The starting design is a nanobody, a single-domain binder of 121 residues, and how it sits on its target is an open question. The model gives no placement it can be trusted on, so no residue of this design can be credited with a contact. The target is the Phage-Barnase-EndoU-ColicinE5/D-RelE like nuclease 2 domain-containing protein from Candidatus Bathyarchaeota archaeon, and the sequence used may be one domain of it. Both the structures and the verdicts on binding come from computation; nothing here has been tested in an assay. Residues are numbered sequentially along each chain, not by an antibody scheme.

Target sequence: MEGCDEFTVSDNVVKHVFKRHRDWVNMIGLRSVEDVKTFMMDVLKRPDEVYRDNFNGNIRYFLRRISDDYWLCVITVGSEARTAYLINQKKYSRYRVARWL

Starting design: QVQLQESGGGLVQPGGSLRLSCAASGRISGNYLMSWFRQAPGKEREFVATALGSGDRAFYADSVQGRFTVSRDNAKNTVYLQMNSLKPEDTAVYYCAIVDIGPDLSYEKYWGQGTQVTVSS

Predicted structure:
Amino acid sequence: MEGCDEFTVSDNVVKHVFKRHRDWVNMIGLRSVEDVKTFMMDVLKRPDEVYRDNFNGNIRYFLRRISDDYWLCVITVGSEARTAYLINQKKYSRYRVARWL
Amino acid sequence: QVQLQESGGGLVQPGGSLRLSCAASGRISGNYLMSWFRQAPGKEREFVATALGSGDRAFYADSVQGRFTVSRDNAKNTVYLQMNSLKPEDTAVYYCAIVDIGPDLSYEKYWGQGTQVTVSS
């Protein structure tokens, strides 16, 4: 617990997620900044898969599978979360080929 | 149309355990999330746990991490919440929810009626 990777999920990032990627937040039923931070931090600390961007090595994609066909993806630059959104199977397959190492 | 029925609530002493069940009936696609929420008197409904996929993957609120375990039985369309080391702060009406995910991330959300959990000395 202590001494693990220190990730940051700021209030501004959570507001961005509420504004731009509201579908997964509403789907799960989260209504507070704290709950969204908890979900995003859980993905960062316990991902199913982690990929590095093939163009910018400081960018990482942390994936947590939420259903048979969907992953919640949290994107970081360094240790700072920048966004979170859902990836369906089609987008996952495209990213595996075209975006991830 | 999906109907949800919660059961297993009750009165328990601090440190005790309860197991909640939520059975779903009706039409559900194969692509859905099953979750638990709770609402204490005078507070807003809060997230507790979500059971993911066909395995034992889950998300938990920080307040219940390590004490509660969610699981699902896809053959029975049933989600369970094992609540251990219960505290007075866990007193609430617990609601089951299903999010039935359609194409293009459309979805339908269904709620149960709730089951009361009371943790008191």

Each design below is built from the incumbent, meaning the best design so far, and is compared with it. At the outset the incumbent is the starting design.

The first mutation is I101→K, in the middle of CDR3, the longest and most variable of the three binding loops. The modelled interface deteriorates, and the incumbent stays as it is. The change swaps a greasy, branched side chain for a long, positively charged one. Neither version has a placement the model is sure of, so the contacts cannot explain the result.

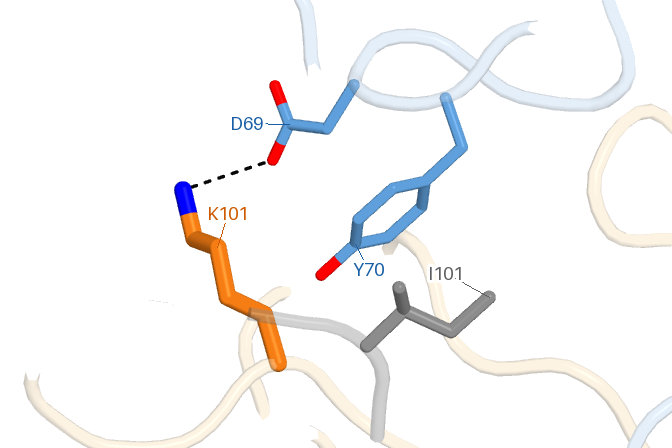
Close-up of I101→K, with the old binder laid onto the new pose: the old side chain is gray, the new one orange, and the target's D69 and Y70 blue. Here and below, any dashes link polar atoms that lie close in one sampled model; a bond that most other predictions lack is treated as absent in the text.

The next design carries S54→G, at the turn of CDR2. The modelled interface improves, and G54 is carried forward. The binder now has a pose in which contacts can be read, yet G54 itself holds no lasting contact with the target. Glycine has no side chain and is the most flexible residue, which may help the loop settle, but the contacts do not show this.

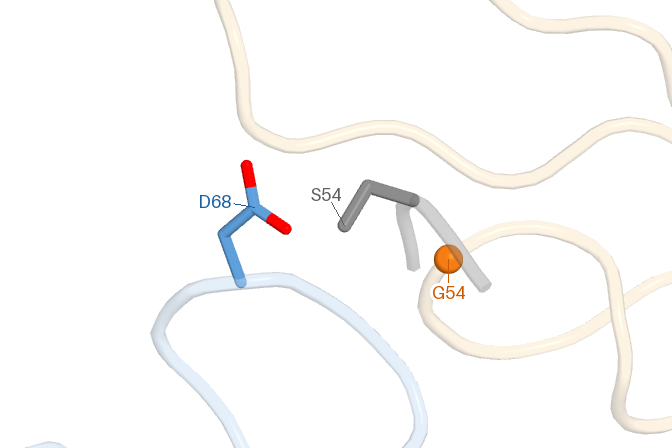
Close-up of S54→G, with the target's D68 drawn.

L52→F follows, also in CDR2. This mutation is expected to enhance affinity, and F52 joins the incumbent. L52 rests against the target's I66. F52 keeps that contact and adds the target's F39, probably because the larger aromatic ring offers more greasy surface. Nearby, the binder's R57 gains a side-chain hydrogen bond to the backbone of the target's P47 and lies against the target's D48 and R64.

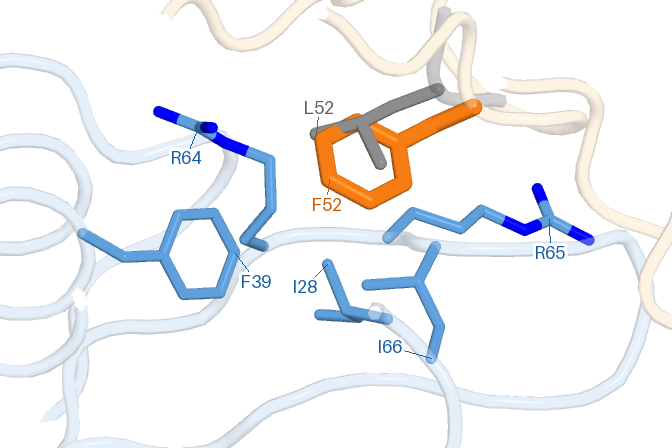
Close-up of L52→F, with the target's I28, F39, R64, R65 and I66 drawn.

Two mutations come together in the next design: N31→R in CDR1 and F59→L at the end of CDR2. The modelled interface deteriorates badly, and neither is kept. In the incumbent, N31 hydrogen bonds to the target's S67 and to the backbone of its D68 and D69, while also lying against S67, D69 and Y70. The arginine forms a salt bridge with the target's D69 but gives up the hydrogen bonds and the contacts with S67 and Y70. L59 still touches T38, F39 and D42, as F59 does. At the edge of the interface, the binder's E44 loses its salt bridge with the target's R31, and the binder's R45 now sits near that same positive charge. One new salt bridge may be poor payment for several lost polar contacts, though the pair cannot be separated here.

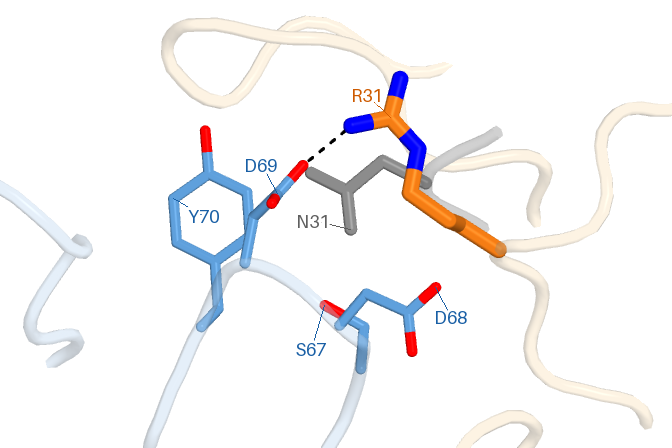
Close-up of N31→R, with the target's S67, D68, D69 and Y70 drawn.

The following design combines F59→I in CDR2 with I101→V and Y107→H in CDR3. It is expected to reduce affinity by a wide margin, so the incumbent is unchanged. I59 keeps the target's F39 and D42 but loses T38. V101 keeps M27 but loses Y70, and H107 still lies against M27, as the tyrosine does. The binder's N31, although not mutated, loses its hydrogen bonds to the target's S67 and to the backbone of D69. Two of the three replacements are smaller greasy side chains, so lost contact surface is a plausible cause, but no single mutation can be blamed.

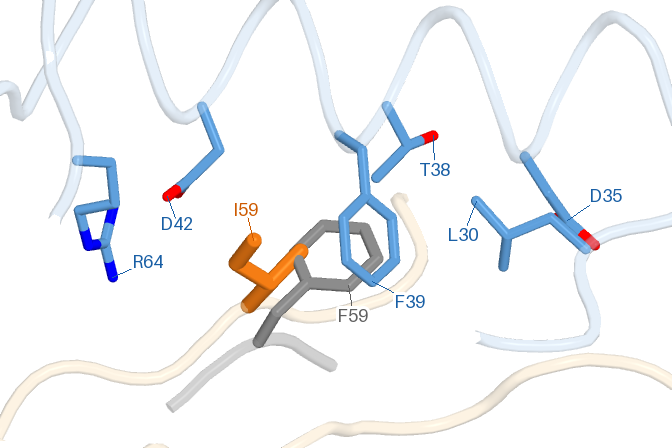
Close-up of F59→I, with the target's L30, D35, T38, F39, D42 and R64 drawn.

I101→Y is tried next, on its own. The modelled interface deteriorates sharply, and I101 stays. In the incumbent this isoleucine lies against the target's M27 and Y70; with tyrosine the model loses its confidence in the whole placement, so no new contacts can be read. Tyrosine is both bulkier and more polar than isoleucine, and either property could be at fault.

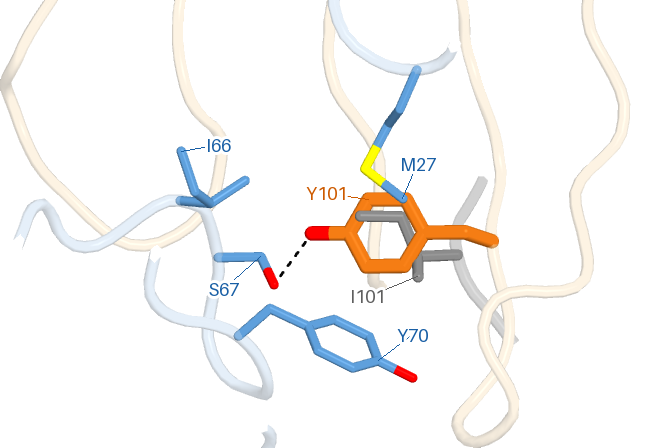
Close-up of I101→Y, with the target's M27, I66, S67 and Y70 drawn.

The next pair is V99→T and K109→R, at either end of CDR3. Together they improve the modelled interface, and both are carried forward. T99 keeps only a marginal contact with the target's M27, where V99 rests firmly. K109 hydrogen bonds to the backbone of the target's N26, and R109 reaches the backbone of both N26 and M27. The binder's Y107 also gains a hydrogen bond to the backbone of N26, and its L105 now meets D23. On the debit side, N31 drops its hydrogen bond to the backbone of D69, and D62 drops one to T38. Arginine can form more hydrogen bonds than lysine, which fits the wider reach of R109, but the gain belongs to the pair.

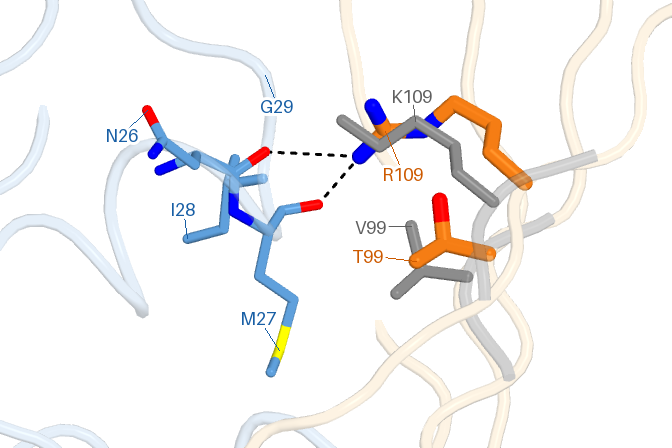
Close-up of K109→R and V99→T, with the target's N26, M27, I28 and G29 drawn.

F59→Y comes next, a change that amounts to adding one hydroxyl group to the ring. It is expected to reduce affinity, and F59 is retained. The tyrosine gains a hydrogen bond to the backbone of the target's F39 and still lies against F39 and D42, but it no longer touches L30 or T38. In CDR3, L105 loses D23 and Y107 loses its hydrogen bond to N26. The likely reason is that the new polar group costs more than its one hydrogen bond returns.

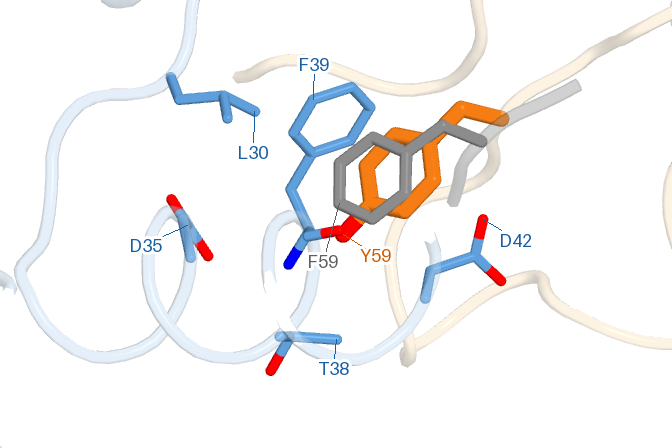
Close-up of F59→Y, with the target's L30, D35, T38, F39 and D42 drawn.

Back in CDR2, the next mutation is D56→G. The modelled interface improves, and G56 enters the incumbent. D56 holds nothing on the target for long, and G56 makes only fleeting contact with D48 and R65. The neighbors change more: F52 now also lies against the target's I28 and R64, and the backbone of R57 hydrogen bonds to D48. R57 pays for this with its side chain, losing a salt bridge with D48 and hydrogen bonds to the backbone of R46 and P47. A side chain with no partner may simply be better absent here.

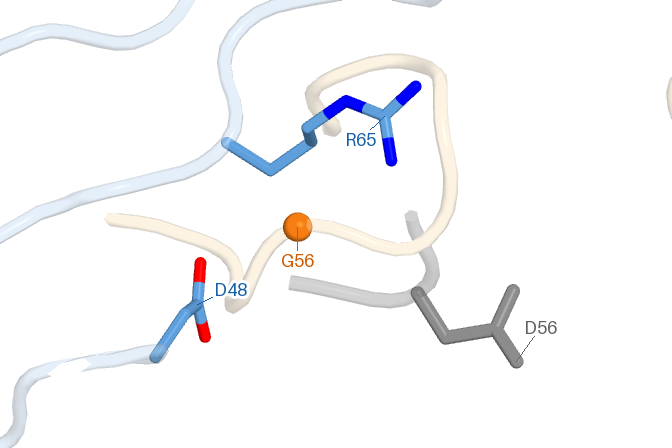
Close-up of D56→G, with the old binder laid onto the new pose and the target's D48 and R65 drawn.

T50→W places the largest natural side chain at the start of CDR2. The modelled interface deteriorates by a large margin, and T50 stays. On its own account the tryptophan looks productive: T50 only grazes the target's I28, whereas W50 lies against I28, F39 and I66. But F52 loses I28 and R64, and G53 loses the backbone-to-backbone hydrogen bond it shares with I66. R57 does recover its salt bridge with D48. The bulk of the new ring probably disturbs contacts that matter more than those it makes.

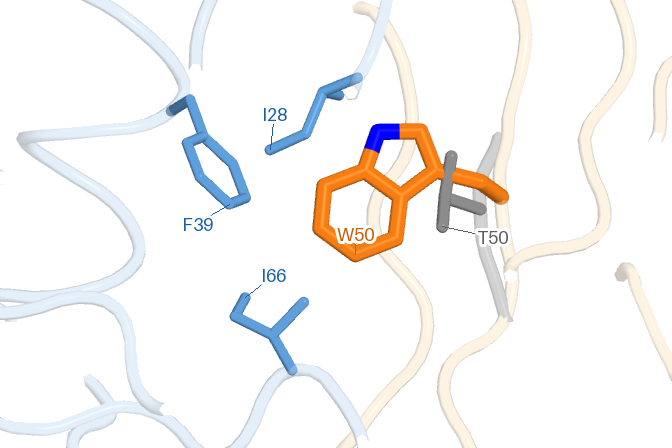
Close-up of T50→W, with the target's I28, F39 and I66 drawn.

F59→Y now returns, this time on an incumbent that carries G56. The modelled interface deteriorates here too, and phenylalanine remains. The comparison is cleaner than before, because Y59 keeps all of F59's contacts with the target's T38, F39 and D42 and adds the hydrogen bond to the backbone of F39. Even with nothing lost at the position itself, the hydroxyl is not predicted to pay its way, which again suggests a cost in burying a polar group.

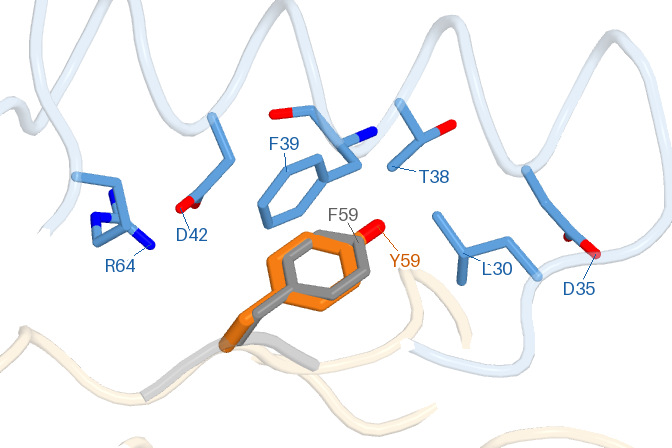
Close-up of F59→Y on the updated incumbent, with the target's L30, D35, T38, F39, D42 and R64 drawn.

R109→N tests the end of CDR3 alone. The mutation is expected to reduce affinity, and the incumbent keeps R109. The arginine's hydrogen bonds to the backbone of the target's N26 and M27 disappear, leaving N109 with a marginal touch on M27. Y107 loses its own hydrogen bond to N26 as well. Two gains do not make up for this: a side-chain hydrogen bond from T99 to the backbone of M27, and one from the backbone of G102 to Y70. Asparagine is probably too short to do the arginine's work.

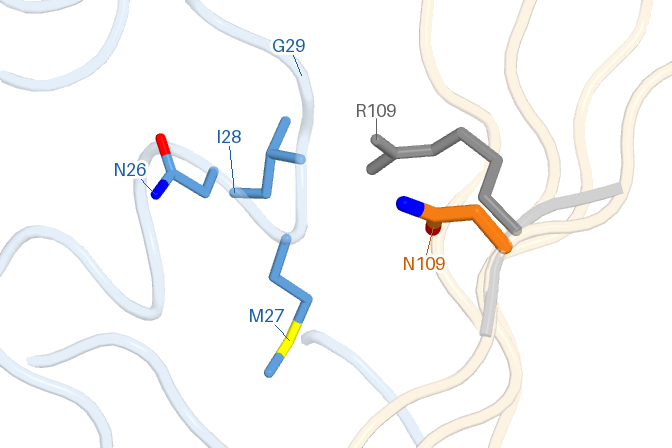
Close-up of R109→N, with the target's N26, M27, I28 and G29 drawn.

The next design has A58→F, between R57 and F59 in CDR2. The modelled interface deteriorates, and A58 stays. The alanine has slight contact with the target's D42 and R64; the phenylalanine, for all its size, has none that lasts. Meanwhile F52 loses R64, and the backbone of R57 loses its hydrogen bonds to D48 and R64, although the side chain of R57 regains a salt bridge with D48. A large greasy ring that finds no partner on the target is a plausible burden.

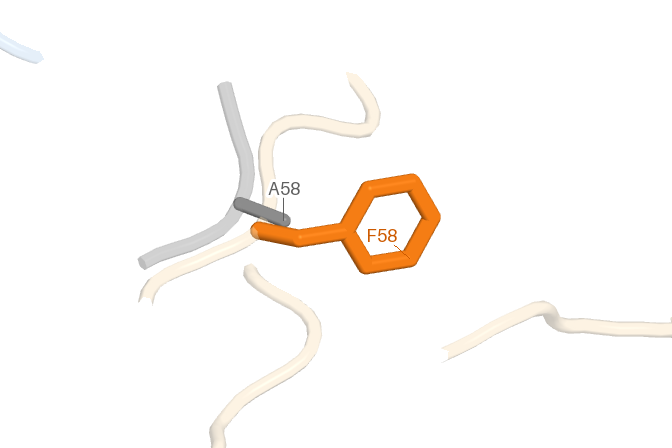
Close-up of A58→F, where no target residue is close enough to be drawn.

Three mutations arrive together in the next design: F52→Y in CDR2, with G102→D and Y107→A in CDR3. The modelled interface deteriorates severely, and all three are dropped. In the incumbent, F52 lies against the target's I28, F39, R64 and I66, G102 brushes Y70, and Y107 both touches N26 and M27 and hydrogen bonds to the backbone of N26. The new design has no placement the model trusts, so its contacts cannot be compared. Cutting Y107 back to alanine removes its ring and hydroxyl, a likely loss, but the share of each mutation is unknown.

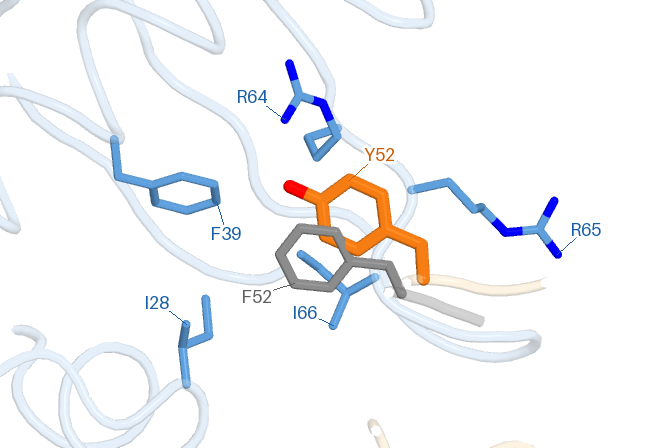
Close-up of F52→Y, with the variant laid onto the earlier design's pose and the target's I28, F39, R64, R65 and I66 drawn.

Another triple follows: G30→R and L33→F in CDR1, with L105→G in CDR3. This combination is expected to enhance affinity, and all three mutations are carried forward. G30 only skims the target's D68, while R30 forms salt bridges with both D68 and D69. L33 touches I28 and I66; F33 touches M27 and I28 instead. G105 gives up the leucine's contacts with Y70 and L86 but keeps the backbone hydrogen bond to Y70. Next to R30, N31 gains contacts with S67 and Y70 and a hydrogen bond to the backbone of D69. Pairing a positive charge with two negative ones is the most obvious benefit, yet the three mutations are not tested apart.

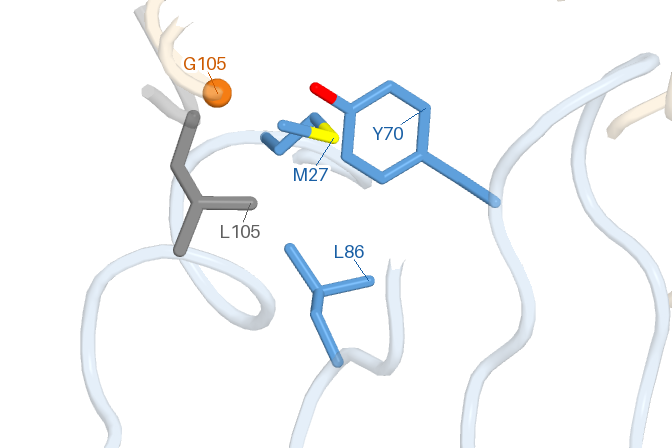
Close-up of L105→G, with the target's M27, Y70 and L86 drawn.

I101→F asks whether a ring without a hydroxyl suits the middle of CDR3. The modelled interface deteriorates, and isoleucine holds its place. F101 keeps the target's M27 and Y70 and even adds S67. Elsewhere in the loop, however, the backbones of G102 and P103 lose their hydrogen bonds to Y70, and Y107 loses its hydrogen bond to the backbone of N26. The larger ring probably fits at the expense of its neighbors.

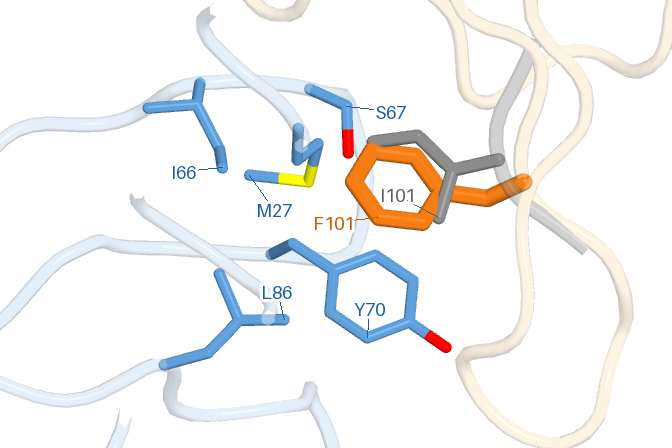
Close-up of I101→F, with the target's M27, I66, S67, Y70 and L86 drawn.

S29→P introduces a rigid residue beside R30 in CDR1. The modelled interface is essentially unchanged, so the incumbent stands. Neither S29 nor P29 has a lasting contact with the target. Around them, R30 loses its salt bridge with D68, the backbones of P103 and G105 lose their hydrogen bonds to Y70, and I101 gains contact with I66. The contacts do not explain why these losses carry no clear predicted cost.

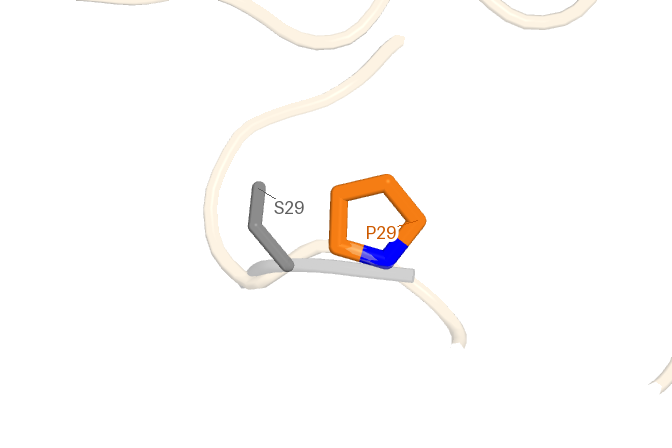
Close-up of S29→P, where no target residue is close enough to be drawn.

G56→L puts a greasy side chain where the incumbent has none. The modelled interface deteriorates, and G56 stays. L56 does find partners, lying against the target's R65, I66 and S67. In exchange, G53 loses its backbone-to-backbone hydrogen bond with I66, and the backbone of R57 loses its hydrogen bond to R64. The added bulk probably unsettles the loop's backbone contacts.

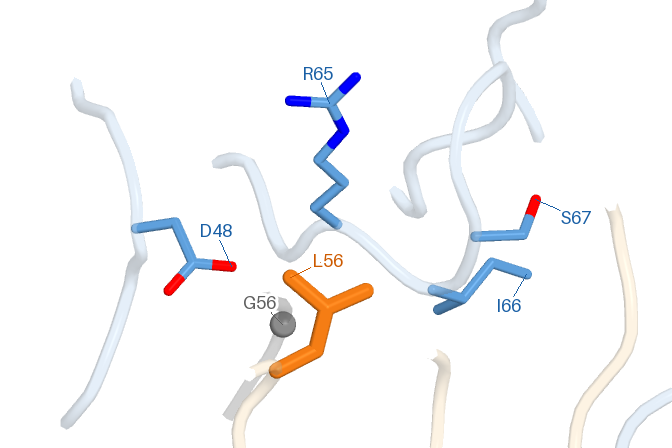
Close-up of G56→L, with the target's D48, R65, I66 and S67 drawn.

The next design joins F33→L in CDR1 with G56→T and F59→Y in CDR2. It is expected to reduce affinity, and the incumbent is unchanged. L33 touches the target's I66 but no longer M27 or I28, and T56 holds nothing steady. Y59 gains the hydrogen bond to the backbone of F39 and keeps F39 and D42, but loses T38. F52 also loses I28, and the backbones of R57 and P103 lose hydrogen bonds to R64 and Y70. R57 regains its salt bridge with D48. F59→Y is unfavorable in both designs that test it alone, so it may well contribute, but the other two shares remain open.

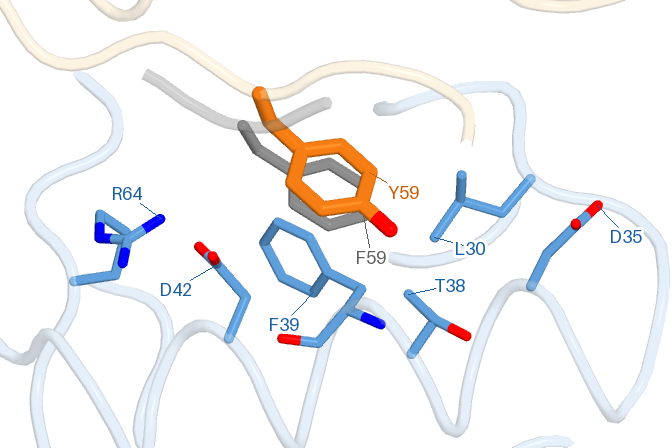
Close-up of F59→Y, with the target's L30, D35, T38, F39, D42 and R64 drawn.

No further design follows, and the overall best is the one that gained R30, F33 and G105. It differs from the start by G30→R, L33→F, L52→F, S54→G, D56→G, V99→T, L105→G and K109→R. Its modelled interface is far better than that of the starting design, and the model is now confident of the placement.

Final design: QVQLQESGGGLVQPGGSLRLSCAASGRISRNYFMSWFRQAPGKEREFVATAFGGGGRAFYADSVQGRFTVSRDNAKNTVYLQMNSLKPEDTAVYYCAITDIGPDGSYERYWGQGTQVTVSS

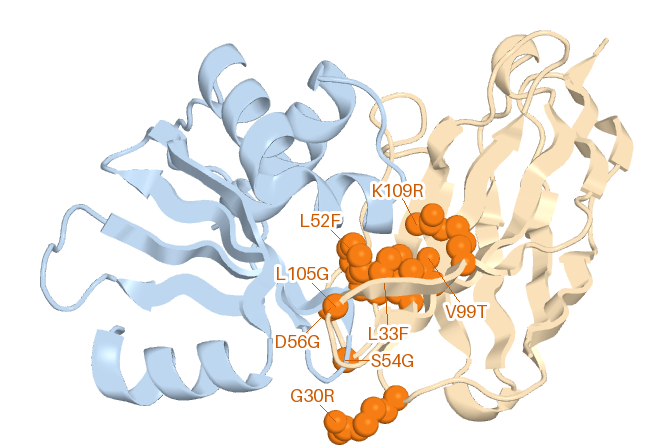
The whole final complex, with the target pale blue, the binder pale orange, and the side chains that differ from the start shown as orange spheres.

The predictions favor a binder that meets this target with all three loops. In CDR2, the target's I28, F39 and I66 offer a greasy surface for an aromatic side chain at 52, where phenylalanine improves on leucine. Position 59 also favors phenylalanine, against T38, F39 and D42: tyrosine is worse each time it is tried alone, while leucine and isoleucine appear only in poor combinations. Around these two rings, small residues do best. Glycine at 56 is favored over aspartate and leucine, alanine at 58 over phenylalanine, and threonine at 50 over tryptophan; glycine at 54 is favored over serine, for reasons the contacts leave unclear.

In CDR1, the target's D68 and D69 invite a positive charge at 30 and the polar asparagine at 31, which also bonds to S67. The evidence for both is indirect, since R30 arrives with two other mutations and N31→R is tried only alongside F59→L. Phenylalanine at 33 likewise has only combined designs behind it.

In CDR3, isoleucine at 101 suits the target's M27 and Y70; lysine, tyrosine and phenylalanine are each worse there alone, and valine does poorly in company. Arginine at 109, reaching the backbone of N26 and M27, is clearly favored over asparagine and probably over lysine. Y107 supports the same patch and is best left alone, although its replacements are never tested singly.

What to avoid is bulk or polarity added for the sake of one new contact. W50, L56 and F101 all gain partners on the target while neighboring contacts vanish, and all are predicted to be worse. Nor is the salt bridge between the binder's R57 and the target's D48 worth chasing: it is lost in one favorable design and returns in several unfavorable ones. The predictions favor keeping the two CDR2 phenylalanines, I101 and R109 in place, and judging any new side chain by what it does to the contacts around it.